# Substitutions in a minibinder against a Thermoflavifilum LTXXQ protein

The target was an LTXXQ motif family protein from Thermoflavifilum, possibly a single domain of it.

Target: MRRSYLCLFFLVLAATQVNFTRLKAQNNARALQRIEALKIAYISQRLNLTPEEAEKFWPIYNQYEQEMNAARQQHRQQQLNAQHLASATDAQVNEALNDELAYEQQLVDIRKKYRQQFERVLPPRKVALLFVAEREFTNQLINQLKERQQRRRLQQKP

Starting binder: MDKEDLLEEIKEYVSFKEGNEEYGSKLTDKYNELKEASKINKEEFENALEKFIETFLPYLDNDGGDIFGDDSDDNKEAVIYLSAYLEDED

Here is the predicted structure of the unmutated complex.
């Protein structure tokens, strides 16, 4: 009977921790999904995508974004920062420099690959506009942060 | 997104900018203040976050990068994570 209460206690603790981790992960995913949904809506409107174009374009764009994000994530884990640079050997510094250049080349290669795929389903003008629309969306997020900063500063005054 | 996730995601950006340059030093100082505020309470964290954002944002308004590598891709991720955190807060 004491073993049963200990097992129940550990099961409740484990279930509580799993639920908390799942709720935390769900909240993070929801916020990022809302930003992605705003991006999708912006690009669709900005490029004036037809339903046929959108159906063919979005699977390709999602693959493009997955490859770009994977490359960025790998690069962030490999970056040499100022603290590591101070203790790095010349060999480690040279390797980090080579890795930076390889990263830049990797991004170019991904963009070239997906430009060809985008041009199979979109007119060239809409492919060029895609890159404009991506920058515009980032600028909208930046402007929203600036406006929020200004509102909070005004509201914090009694 | 919670404050620990936000701190971890922007730490890598701040560490990349760290160095003897004036911008990297200012940004590192504000990140460290934000990290210490996160150990106190939510109000201190939010106040420090506003100050971090004030330091961060002006350096994003360069008219895009030149041909060879601005930090625009890394800036985009920091902007996205900041935006996502603040949307959960609101």
């Amino acid at each position: 009977m004491r073993r049963s209460y200990l097992c129940l206690f550990f099961l409740v603790l484990a279930a509580t921790q799993v639920n908390f981790t799942r709720l935390k992960a769900q909240n993070n995913a929801r916020a990022l999904q809302r930003i992605e949904a705003l991006k999708i809506a912006y690009i669709s409107q900005r490029l004036n995508l037809t339903p046929e174009e959108a159906e063919k374009f979005w699977p390709i764009y999602n693959q493009y974004e997955q490859e770009m994000n994977a490359a960025r994530q790998q690069h962030r884990q490999q970056q040499l920062n100022a603290q590591h640079l101070a203790s790095a050997t010349d060999a480690q510094v040279n390797e980090a420099l080579n890795d930076e250049l390889a990263y830049e080349q990797q991004l170019v290669d991904i963009r070239k690959k997906y430009r060809q795929q985008f041009e199979r389903v979109l007119p060239p003008r809409k492919v060029a506009l895609l890159f404009v629309a991506e920058r515009e969306f980032t600028n909208q997020l930046i402007n929203q942060l600036k406006e929020r900063q200004q509102r909070r500063r005004l509201q914090q005054k009694p | 997104m919670d404050k620990e996730d936000l701190l971890e995601e922007i730490k890598e950006y701040v560490s990349f900018k760290e160095g003897n340059e004036e911008y990297g030093s200012k940004l590192t100082d504000k990140y460290n203040e934000l990290k210490e505020a996160s150990k106190i309470n939510k109000e201190e964290f939010e106040n420090a976050l506003e100050k971090f954002i004030e330091t961060f944002l002006p350096y994003l308004d360069n008219d895009g990068g030149d041909i060879f590598g601005d930090d625009s891709d890394d800036n985009k991720e920091a902007v996205i994570y900041l935006s996502a955190y603040l949307e959960d807060e609101d």

All structures and changes in binding below were computed, not measured.

## E54→M, I80→V, Y81→F

This mutant showed poorer predicted binding than the parent, the starting design, which was kept. Binder E54, in helix 3, had formed a salt bridge with target R153, which methionine cannot do. In helix 4, Y81 had rested against target L32, and I80 had grazed L32, I35 and L141. The mutant could not be placed reliably, leaving the cause unclear.

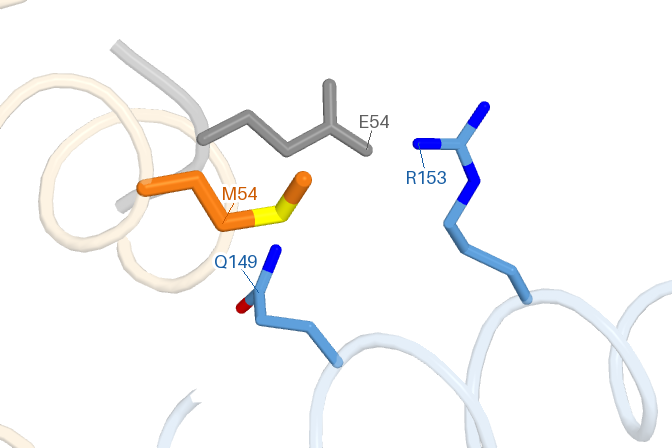
E54→M overlaid on the parent's pose near target Q149 and R153, with the old side chain gray, the new one orange and target residues blue. In every panel, a dashed line is a polar contact in that particular model; a bond that most other predictions lack is treated as absent in the text.

## E12→K, L57→F, E87→K

This mutant was about level with the parent in predicted binding and was not adopted. The charge reversals cost the binder its salt bridges to target R76 (from E12, helix 1) and R34 (from E87, helix 4). However, K87 reached target I35, L38 and Q144, F57 added I142 to leucine's contacts with L145 and K146, and salt bridges formed elsewhere. Gains and losses may have cancelled.

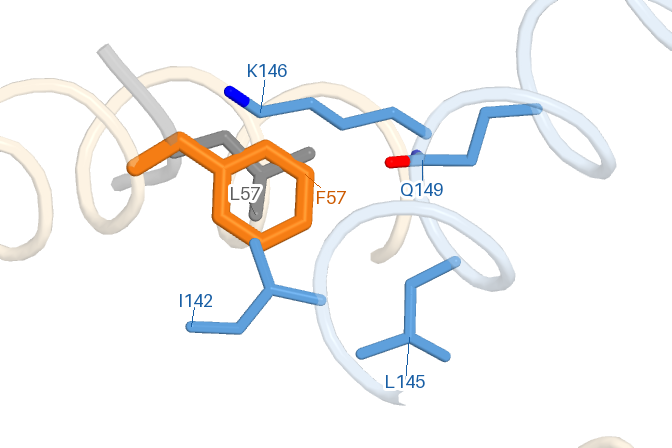
L57→F beside target I142, L145, K146 and Q149.

## E46→L, V79→M, S83→Q

After these substitutions, predicted affinity was far lower, with no dependable binding geometry. Binder E46 had paired with target R152. In helix 4, V79 had nestled against target L141 and I142, while S83 lay near I35, L141 and L145. Longer side chains may have crowded this hydrophobic patch, though the lost charge could also have mattered.

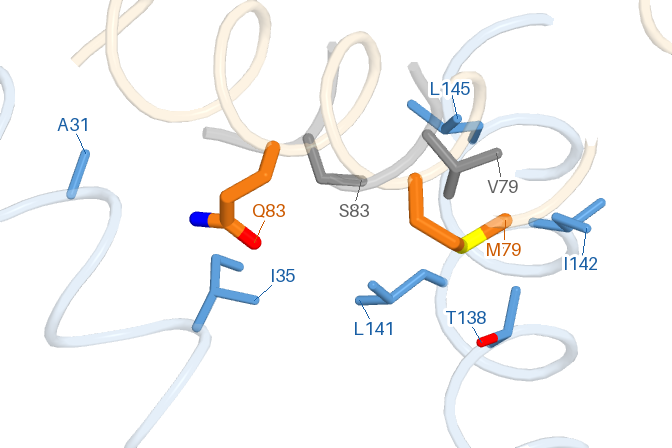
V79→M and S83→Q overlaid on the parent's pose near target I35, L141, I142 and L145.

## E50→D, I53→N, V79→H

The short version: likely much worse binding. In helix 3, binder E50 had bridged to target R148 and R152, and I53 had leaned on Q149. The mutant's placement was uncertain. Aspartate kept the charge, so the more plausible suspects were polar N53 and H79, the latter at the site facing target L141 and I142.

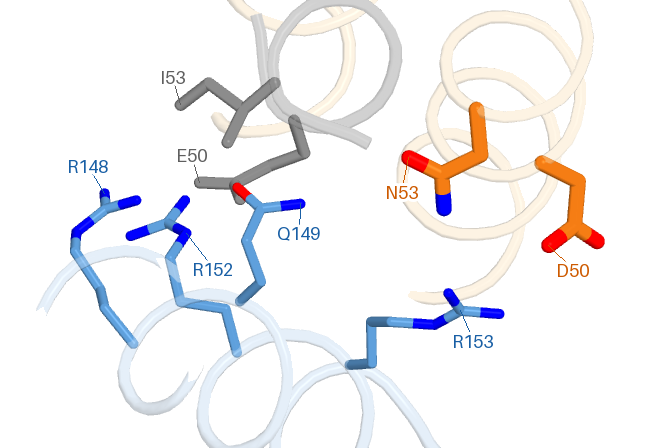
E50→D and I53→N overlaid on the parent's pose near target R148, Q149, R152 and R153.

## D2→E, I53→L, L82→Q

This mutant showed far poorer predicted binding and no trustworthy pose. Binder D2, in the N-terminal loop, had only brushed target N28, and I53 had met Q149. Both replacements were conservative. L82→Q was the larger chemical change, putting an amide where helix 4 skimmed target L145, but its effect was not isolated.

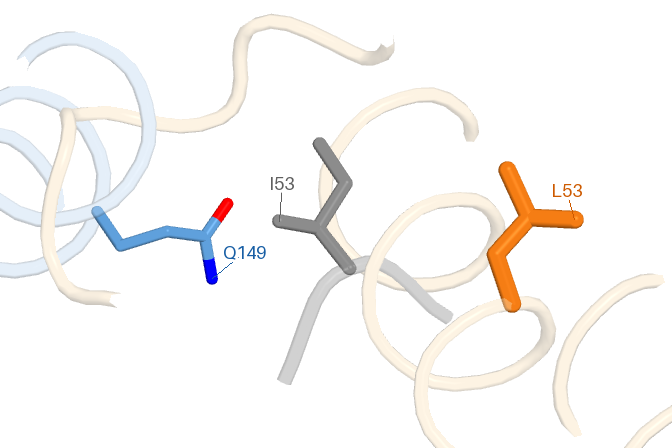
I53→L overlaid on the parent's pose beside target Q149.

## F16→L, Y81→R, L86→I

This mutant was predicted to bind much like the parent, which stayed. In helix 1, L16 kept phenylalanine's contact with target Q79 and added R76. Binder R81 and I86 held only faint versions of the old contacts with target L32 and R148, and the pose moved. These positions seemed fairly forgiving.

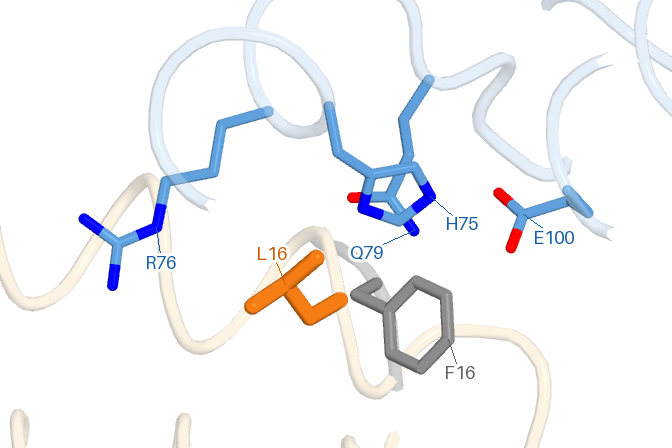
F16→L among target H75, R76, Q79 and E100.

## E54→Y, L60→Y

After this pair, modelled affinity fell sharply and the complex could not be reliably modelled. Tyrosine removed the charge that binder E54 had offered target R153. It also put a bulky, hydroxyl-bearing ring where L60, in helix 3, had fitted against target I142. Either could have hurt.

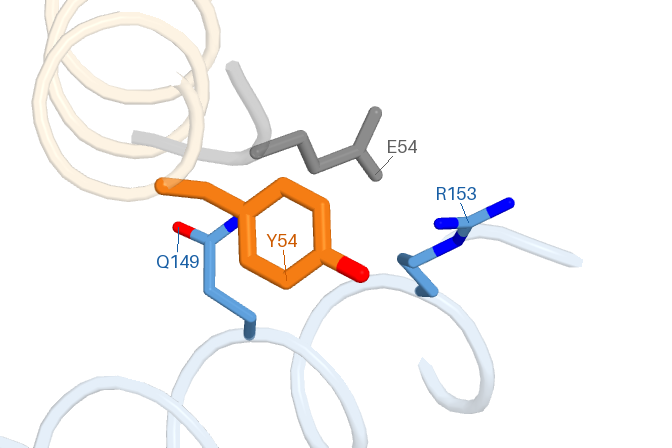
E54→Y overlaid on the parent's pose near target Q149 and R153.

## D73→S, S83→V, E87→L

In short, binding was likely better, and this mutant became the parent. All three substitutions lay in helix 4. Where serine had made glancing contact, V83 sat against target I35, L141 and L145, and binder I53 also reached L145. S73 gave up salt bridges to target R72 and R111, while L87 exchanged its R34 salt bridge for a backbone hydrogen bond. Better hydrophobic packing plausibly outweighed those losses.

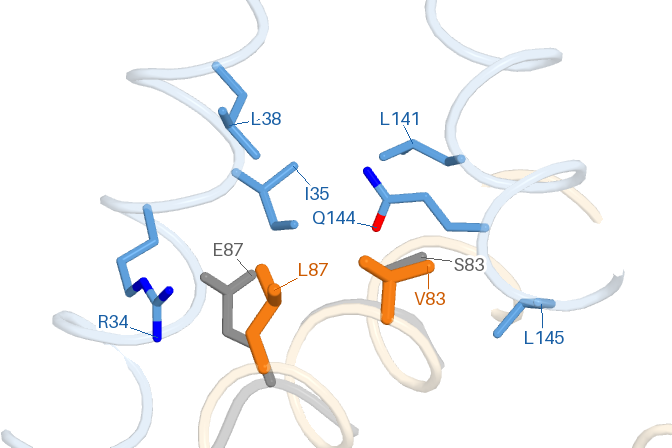
S83→V and E87→L with target R34, I35, L38, L141, Q144 and L145.

## F68→I, K76→M

This mutant showed essentially unchanged predicted binding and was set aside. In the loop before helix 4, I68 lost phenylalanine's contacts with target R111 and F131. Binder M76 removed a positive charge from beside target R72 and touched T138, perhaps compensating.

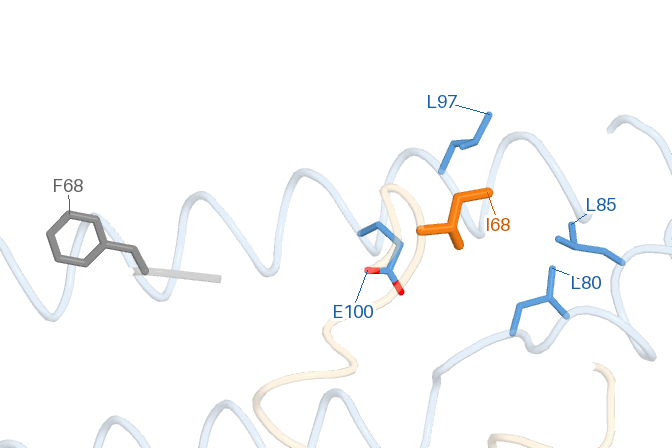
F68→I, with the parent overlaid on the new pose, alongside target L80, L85, L97 and E100.

## E54→D, L57→F, A84→N

This mutant was predicted to be a far weaker binder than the parent, without a credible pose. F57 had been tolerated earlier, which pointed toward the other substitutions. Aspartate may have been too short to reach target R153, or asparagine too large and polar where binder A84 had sat against target A31.

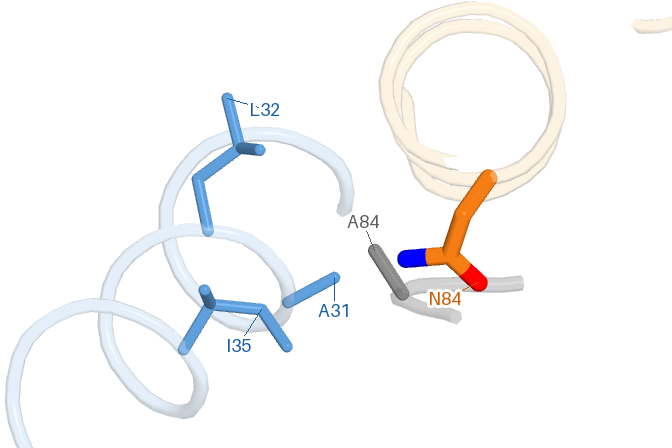
A84→N overlaid on the parent's pose near target A31, L32 and I35.

## E9→V, L57→E, D88→K

After these substitutions, expected affinity was lower. Binder E57 gained a salt bridge to target R153 but lost leucine's contact with L145. Binder E54 lost its own bridge to R153, and L82 left L145. Position 9 made no lasting contact either way, and position 88 remained marginal. Uncovering target L145 seemed the likeliest cost.

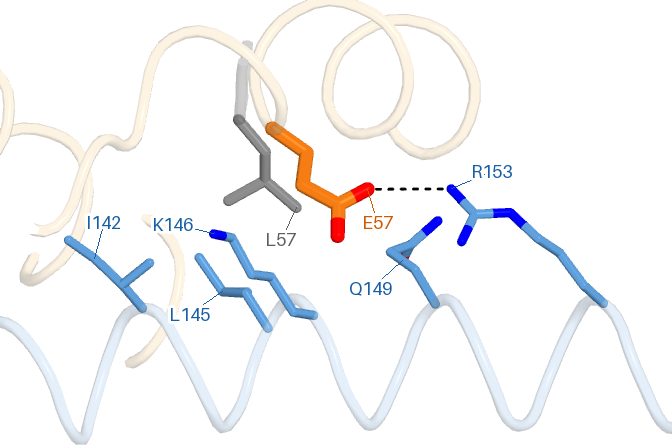
L57→E with target I142, L145, K146, Q149 and R153.

## E50→D, F68→D

The short version: likely better binding, making this the new parent. Binder D50 kept the salt bridge to target R152 and added another to R148, plus a backbone hydrogen bond to Q149. D68 gave up target R111 and F131 and merely approached R135. The extra acid may have suited this basic surface, even though binder E54's bridge to R153 disappeared. The result also suggested that D50 had not caused the earlier drop.

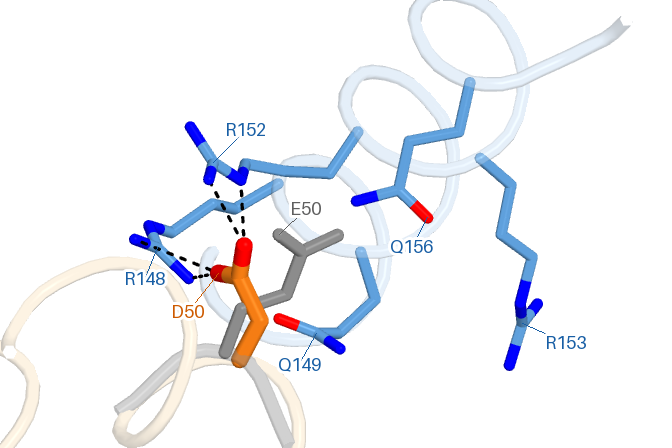
E50→D with target R148, Q149, R152, R153 and Q156.

## D5→T, D70→R, L87→R

This mutant showed better predicted binding and replaced the parent. Binder D70, in helix 4, had lacked a regular partner, whereas R70 formed a salt bridge with target E100 and lay against Y103. T5, in helix 1, turned a slight contact with target N28 into a hydrogen bond, and binder D2 bonded there too. R87 lost the backbone bond to target R34 and made only light contacts. The new anchors at 5 and 70 probably drove the gain.

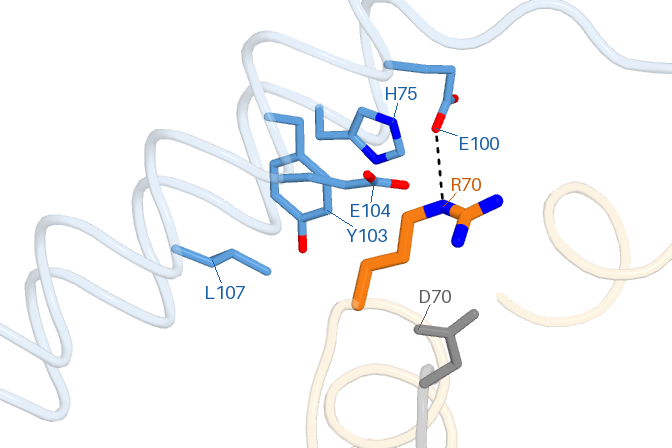
D70→R, with the parent overlaid on the new pose, near target E100, Y103, E104 and L107.

## I67→L, D71→F, D88→E

This mutant was no different from the parent in predicted binding, or nearly so, and was not kept. Binder F71 reached target R135, T138 and N139, where aspartate had been idle, and D68 paired with R135. Possibly offsetting this, L67 left target R135 and E88 lost the salt bridge to R34.

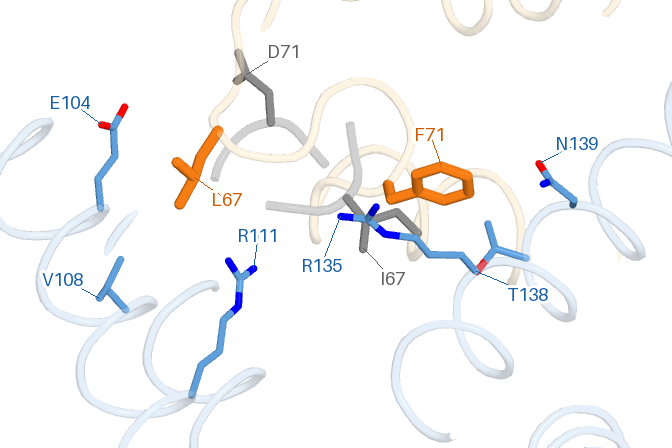
D71→F and I67→L, with the parent overlaid on the new pose, near target E104, R135, T138 and N139.

## L82→Q, R87→K

After this pair, predicted affinity was far lower and the binder shifted. Q82 lost leucine's contact with target L145, while K87 moved against R148, close to the like charge of R151. Since K87 had been tolerated before and both mutants carrying Q82 fell steeply, losing the leucine was the stronger suspect.

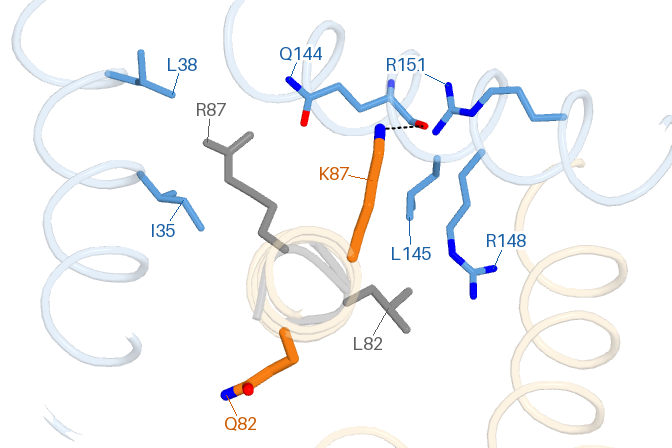
R87→K and L82→Q with target I35, L38, Q144, L145, R148 and R151.

## What the predictions favored

The best design carried D5→T, E50→D, F68→D, D70→R, D73→S, S83→V and E87→R. It was predicted to bind far better than the start, with a confidently modelled interface.

Final binder: MDKETLLEEIKEYVSFKEGNEEYGSKLTDKYNELKEASKINKEEFENALDKFIETFLPYLDNDGGDIDGRDSSDNKEAVIYLVAYLRDED

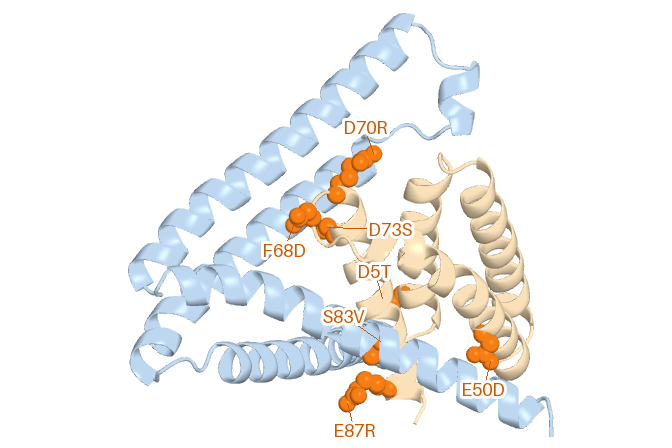
The final complex, with the target pale blue, the binder pale orange and side chains that differ from the start as orange spheres.

The predictions favored a hydrophobic center, with binder L57, L60, V79, L82 and V83 covering target L141, I142 and L145, and small A84 against A31. Around it, they favored charges matched to their neighbors: binder D50, D61, E77 and D88 facing target R152, K146, R72 and R34, and R70 facing the acidic E100. Binder D2 and T5 supplied hydrogen bonds to target N28.

The main things to avoid appeared to be polar side chains at binder 57, 82 and 84, and larger ones at 60 and 79. Every mutant replacing I53 or E54 also fared worse, although the better designs did not need E54's salt bridge. Because substitutions always came in groups, these preferences remained inferences.